Designing an antibody Fv against the UvrC GIY-YIG domain

The antibody covers a largely helical surface on the GIY-YIG domain of UvrABC system protein C from Enterococcus faecalis. This surface combines a hydrophobic patch, several basic side chains and an acidic stretch of strand. All structures and binding effects described here come from computation, and only experiments could confirm them.

Target sequence: DQPGCYLMKDKNGTIIYVGKAKILKNRVRSYFRGSHDTKTERLVSEIDDFEYIVTESNIEALLLEINLIHKNNPKYNI

Starting design: VH: QVQLVQSGAEVKKPGASVKVSCKASGYTFTNYGLHWVRQAPGQGLEWMGYILPKYDFTKYNEKFKGKATMTSDTSASTAYMELSSLRSDDTAVYYCARGSKLGNYFDYWGQGTTVTVSS VL: DIVMTQSPSTLSASVGDRVTITCKASQSIYDRLAWYQQKPGKAPKLLISDASTLQSGVPSRFSGSGSGTEFTLTISSLQPDDFATYFCQQYFSQLWTFGQGTKLEIK

Residues are numbered sequentially along each chain, not by an antibody scheme. Antibody residues are marked heavy or light, and all others belong to the target.

In the starting design, which is the first lead, heavy Leu52, Phe57 and Leu102 and light Gln94 gather around target Phe32. Salt bridges join heavy Asp56 to target Arg29, heavy Lys101 to target Asp49, and light Asp50 to target Lys11. The light chain also covers the target helix from Glu41 to Glu46.

1. Heavy K101R with light F92Y is predicted to diminish binding sharply. In the current lead, heavy Lys101 lies against target Asp48 and pairs with Asp49, while light Phe92 rests on target Glu41 and Arg42. Both substitutions are conservative, yet the variant cannot be placed reliably on the target, so contacts do not explain the loss.

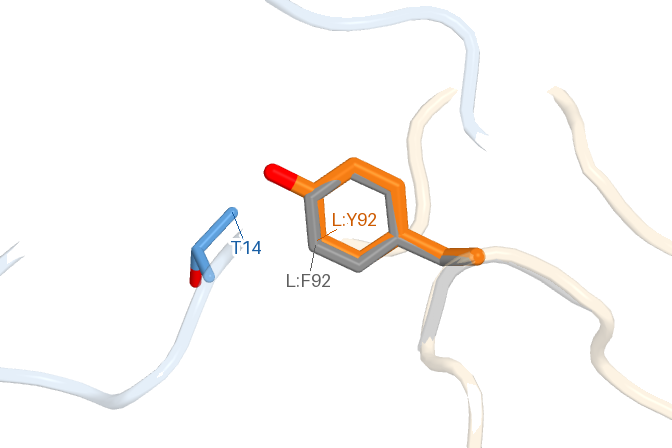
Light F92Y near target Thr14, with the previous binder overlaid on the new pose, the old side chain in gray, the new one in orange and the target in blue. Each close-up shows one of several predicted models, with close polar atoms joined by dashes; the text counts only contacts that most of the models share.

2. Heavy Y55N with light S93R is strongly disfavored by the calculation. Heavy Tyr55 covers target Lys25 and Val28 and makes a backbone hydrogen bond to Arg29, whereas light Ser93 only grazes target Glu41. No dependable binding mode emerges. Losing the aromatic surface is a plausible cause, though the bulky new arginine could also contribute.

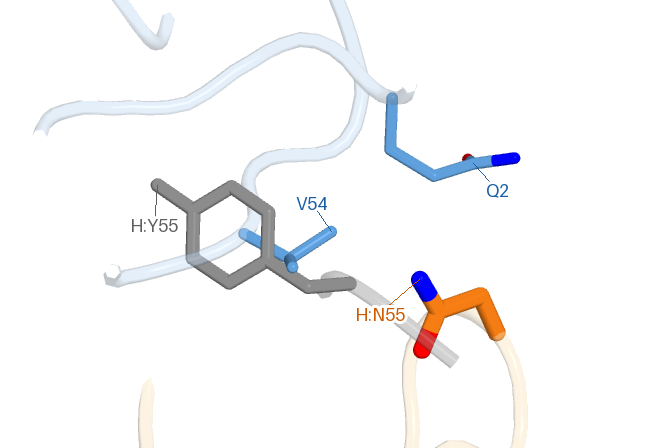
Heavy Y55N near target Gln2 and Val54, with the previous binder overlaid on the new pose.

3. Heavy K101Y/Y105R is predicted to be neutral, and the lead is unchanged. Heavy Tyr101 lies against target Asp48 and Asp49 without the lysine's salt bridge. Heavy Arg105, replacing a tyrosine that skims target Lys11, forms a new one with Asp48. Nearby hydrogen bonds rearrange and heavy Asp56 loses its bridge to target Arg29, so gains and losses may cancel.

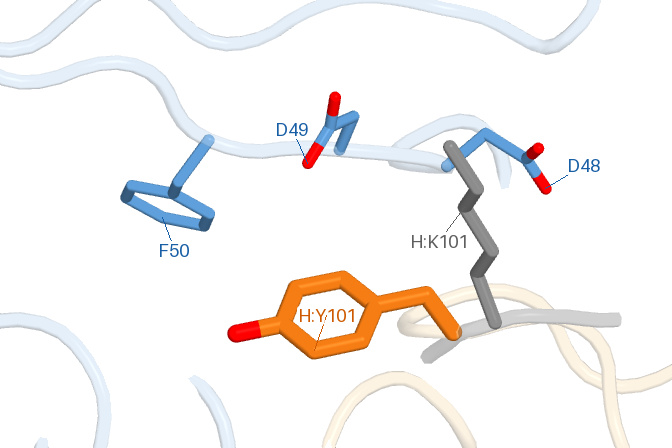
Heavy K101Y with target Asp48, Asp49 and Phe50.

4. Light F92H is predicted to be highly deleterious. The phenylalanine's packing against target Glu41 and Arg42 gives way to an uncertain placement of the whole antibody. Histidine is smaller and more polar, so it may be a poorer cover for the hydrocarbon portions of those long side chains.

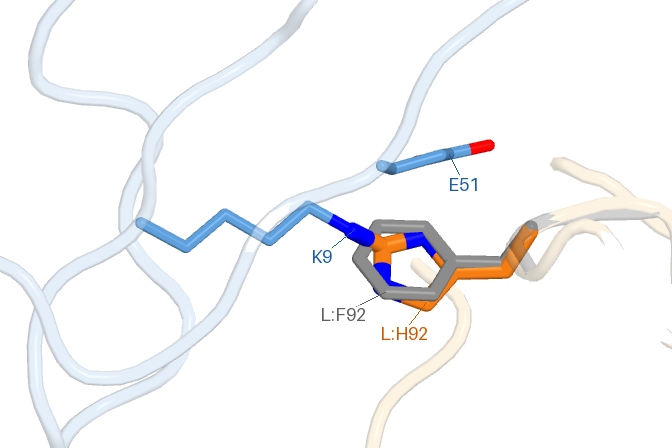
Light F92H near target Lys9 and Glu51, with the previous binder overlaid on the new pose.

5. Heavy K54E/K101R leaves predicted binding about the same and is not kept. Heavy position 54 stays at the fringe near target Lys25 despite its reversed charge. Heavy Arg101 preserves the salt bridge to target Asp49, although heavy Asp56 and Phe57 lose contacts with target Arg29. Arginine can thus be accommodated here and is unlikely to explain round 1 by itself.

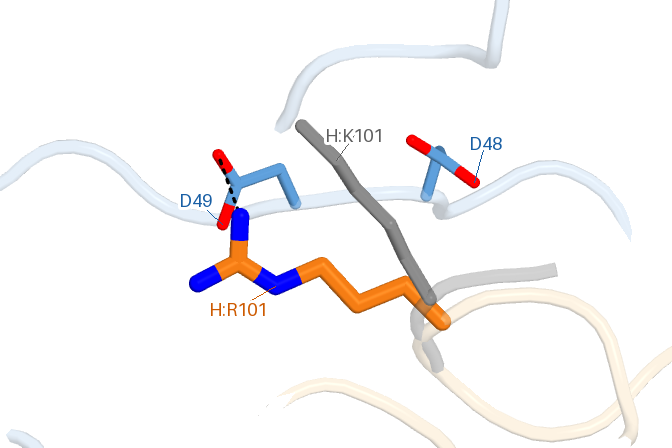
Heavy K101R with target Asp48 and Asp49.

6. The calculation strongly disfavors heavy F57Y with light S93Y. Heavy Phe57 normally sits against target Arg29, Phe32 and Arg33, and light Ser93 hardly reaches the target. The variant has no trustworthy pose. Either the added hydroxyl in a packed site or the much larger light-chain residue might disturb the fit.

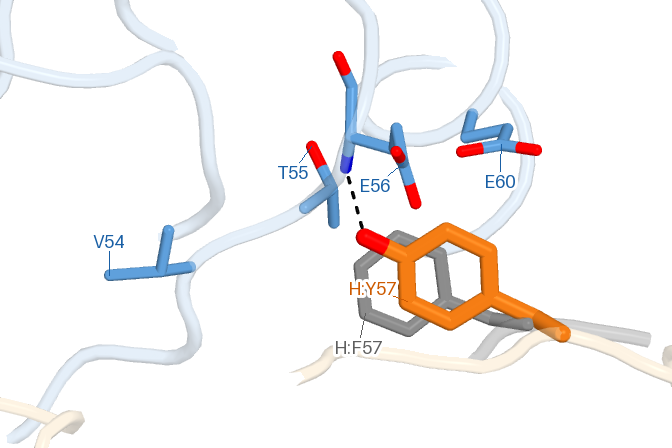
Heavy F57Y near target Val54, Thr55, Glu56 and Glu60, with the previous binder overlaid on the new pose.

7. Heavy K101N with light R32Y is predicted to diminish binding greatly. The pair removes the lysine that bridges to target Asp49 and the arginine that touches Glu46 and hydrogen-bonds to the backbone of Ser45. The new contacts cannot be assigned with confidence, but losing two positive charges beside acidic residues is a reasonable explanation.

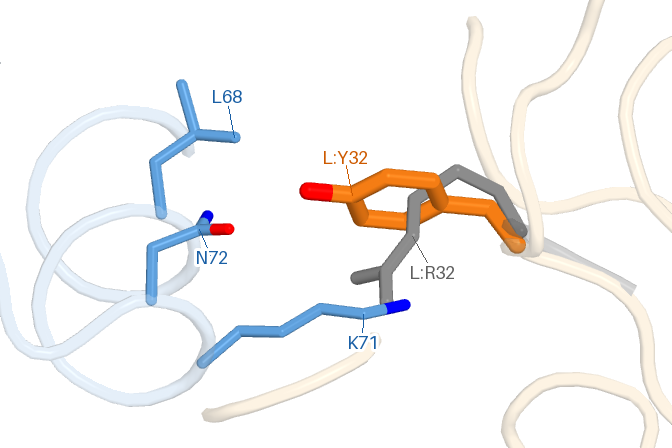
Light R32Y near target Leu68, Lys71 and Asn72, with the previous binder overlaid on the new pose.

8. Heavy S100T with light F92Y is predicted to boost binding, and this variant becomes the current lead. Heavy Thr100, like the serine, only brushes target Asp48. Light Tyr92 retains the packing on target Glu41 and Arg42 and extends to Ser45, while light Arg32 loses its hydrogen bond there. The wider coverage may help, but the same tyrosine appears in round 1, and neither substitution can be credited alone.

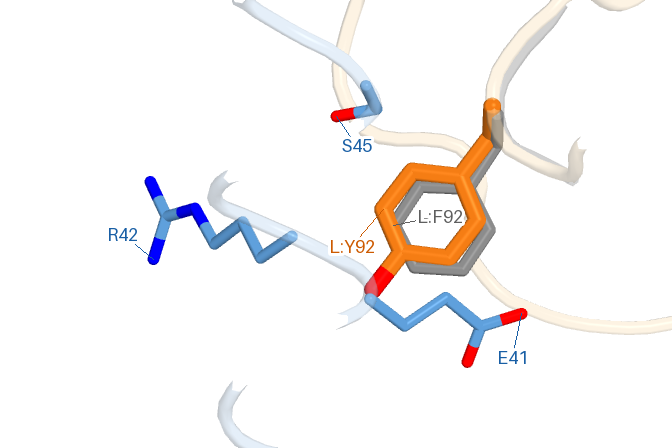
Light F92Y with target Glu41, Arg42 and Ser45.

9. Heavy F106M/D107L is neither favored nor disfavored by the calculation and is set aside. Neither position makes lasting contact with the target before or after. Heavy Leu102 gains a backbone hydrogen bond to target Asp48, with no evident net benefit.

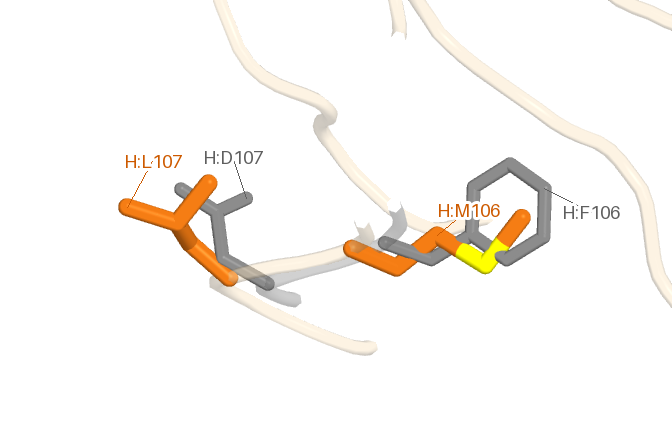
Heavy F106M/D107L, with no target residue close enough to draw.

10. A large drop in binding is predicted for light Y92F/Q94E. In the current lead, light Tyr92 covers target Glu41, Arg42 and Ser45, and light Gln94 touches target Phe32 and Val44. The variant finds no convincing placement. Since the phenylalanine merely restores the starting residue, suspicion falls on putting a charged glutamate against a hydrophobic patch, although that substitution is not tested alone.

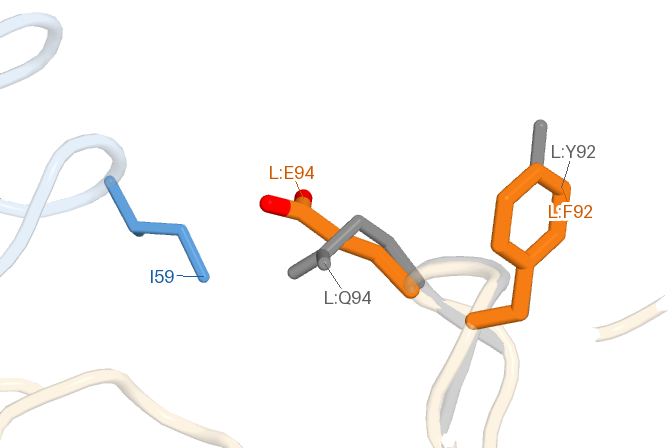
Light Y92F/Q94E near target Ile59, with the previous binder overlaid on the new pose.

11. Heavy N104P/F106M is predicted to be beneficial and is carried forward. Proline gives up the asparagine's hydrogen bond to the backbone of target Ile47, and neither new residue steadily touches the target. However, the backbones of heavy Leu102 and Gly103 gain hydrogen bonds to target Asp48, and heavy Tyr105 settles against target Lys11. Some packing on target Phe32, Ser45 and Ile47 is lost. Proline restricts backbone motion, so the pair may hold CDR-H3 in a shape that suits the acidic strand.

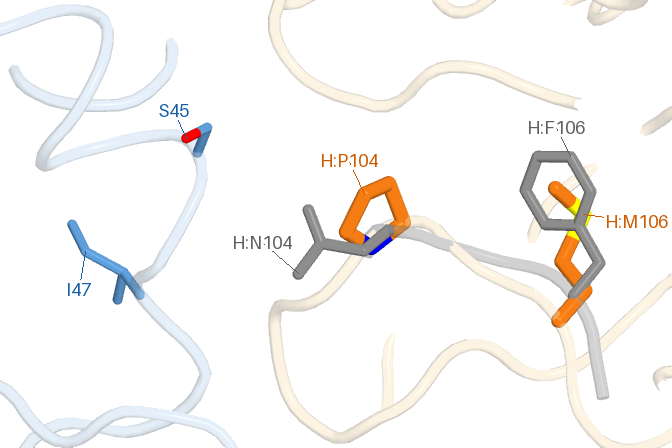
Heavy N104P/F106M with target Ser45 and Ile47.

12. Heavy Y55V with light Y92K is disfavored by the calculation. Heavy Val55 keeps the backbone hydrogen bond to target Arg29 but touches Phe50 instead of Lys25 and Val28. Light Lys92 forms a salt bridge with target Glu41 and loses the packing on Arg42. Elsewhere, heavy Lys54 pairs with target Asp49, while heavy Asp56 releases target Arg29. The new charge pairs apparently fail to make up for the lost aromatic and polar contacts.

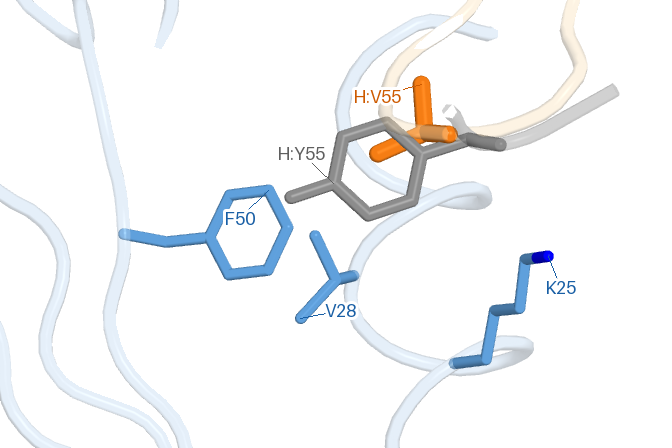
Heavy Y55V with target Lys25, Val28 and Phe50.

13. The predicted effect of heavy K101R/Y105F is neutral, so the current lead stands. Heavy Arg101 keeps the backbone hydrogen bond to target Asp48 and the packing on both aspartates, but lacks the salt bridge. Heavy Phe105 rests on target Lys11 as the tyrosine does, suggesting that the hydroxyl is dispensable. Contacts elsewhere show a mix of gains and losses.

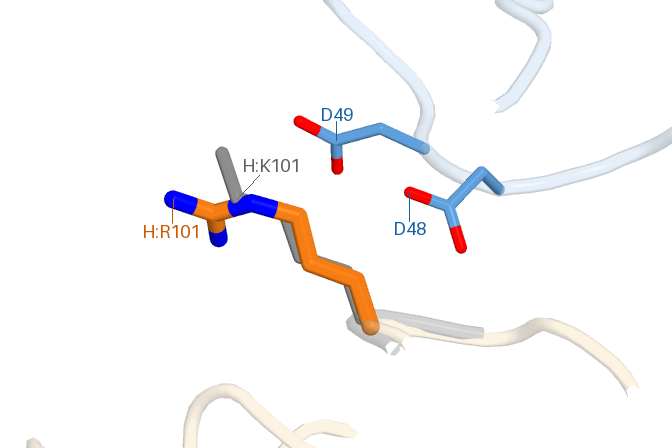
Heavy K101R with target Asp48 and Asp49.

14. Heavy D107L is predicted to boost binding and joins the current lead. Neither side chain has a steady target contact. Heavy Leu52 regains packing on target Phe32 and heavy Asp56 loses a backbone hydrogen bond to target Arg29, which leaves the benefit largely unexplained and probably indirect. This variant differs from that of round 9 only by heavy N104P, supporting a contribution from the proline.

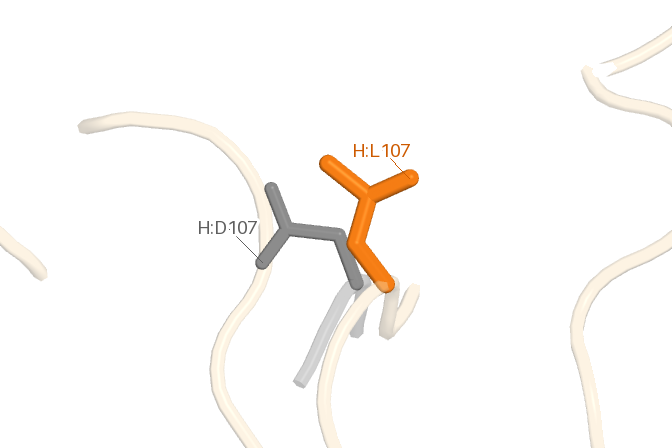
Heavy D107L, with no target residue close enough to draw.

15. Heavy Y105D is predicted to be neutral and is not adopted. Packing against target Lys11 is exchanged for a salt bridge to it. That lysine also ends up near light Arg32, where repulsion between like charges may offset the gain.

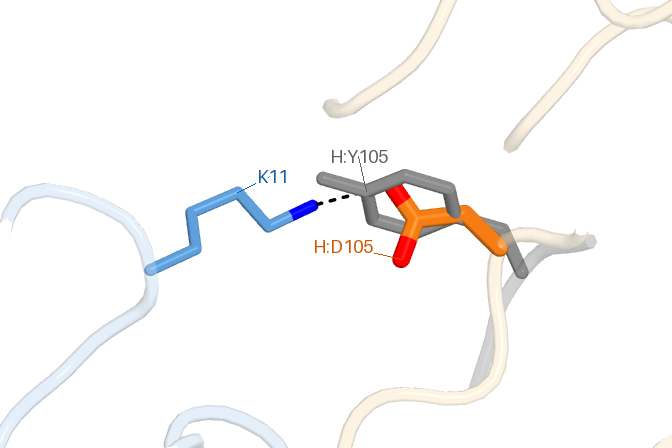
Heavy Y105D with target Lys11.

The best design overall comes from round 14 and carries heavy S100T/N104P/F106M/D107L and light F92Y. The calculation favors it strongly over the starting design, with moderate confidence in the modelled interface.

Final design: VH: QVQLVQSGAEVKKPGASVKVSCKASGYTFTNYGLHWVRQAPGQGLEWMGYILPKYDFTKYNEKFKGKATMTSDTSASTAYMELSSLRSDDTAVYYCARGTKLGPYMLYWGQGTTVTVSS VL: DIVMTQSPSTLSASVGDRVTITCKASQSIYDRLAWYQQKPGKAPKLLISDASTLQSGVPSRFSGSGSGTEFTLTISSLQPDDFATYFCQQYYSQLWTFGQGTKLEIK

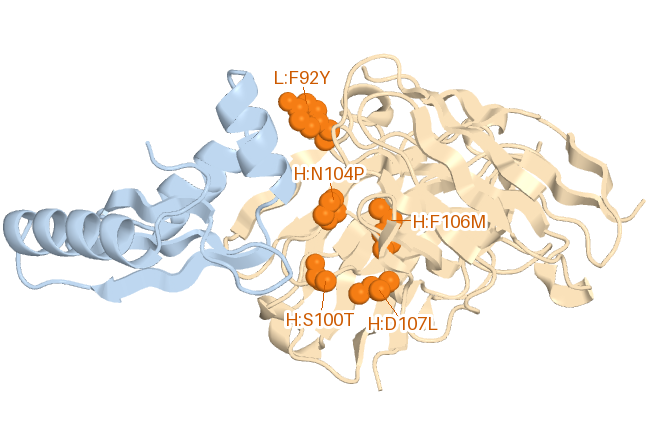
The final complex, with the target in pale blue, the binder in pale orange and the side chains that differ from the start as orange spheres.

The predictions favor hydrophobic cover around target Phe32, supplied by heavy Leu52, Phe57 and Leu102, with aromatic residues at heavy 55 and light 92 lying against the helices. At target Asp48 and Asp49, they favor a CDR-H3 that offers hydrogen bonds from heavy 100 to 103, mostly through its backbone. Heavy Pro104 and Leu107 appear to help without steady contacts of their own. Heavy Asp56 and Lys101 and light Arg32 and Asp50 complement the surrounding charges.

There is some latitude at heavy 101 (lysine, arginine or tyrosine) and heavy 105 (aromatic or charged) in the combinations tried. The clearest substitution to avoid is histidine at light 92. Paired substitutions also argue, less directly, against small residues at heavy 55, tyrosine at heavy 57, lysine at light 92, bulk at light 93, negative charge at light 94, and removing the positive charges at heavy 101 and light 32 together.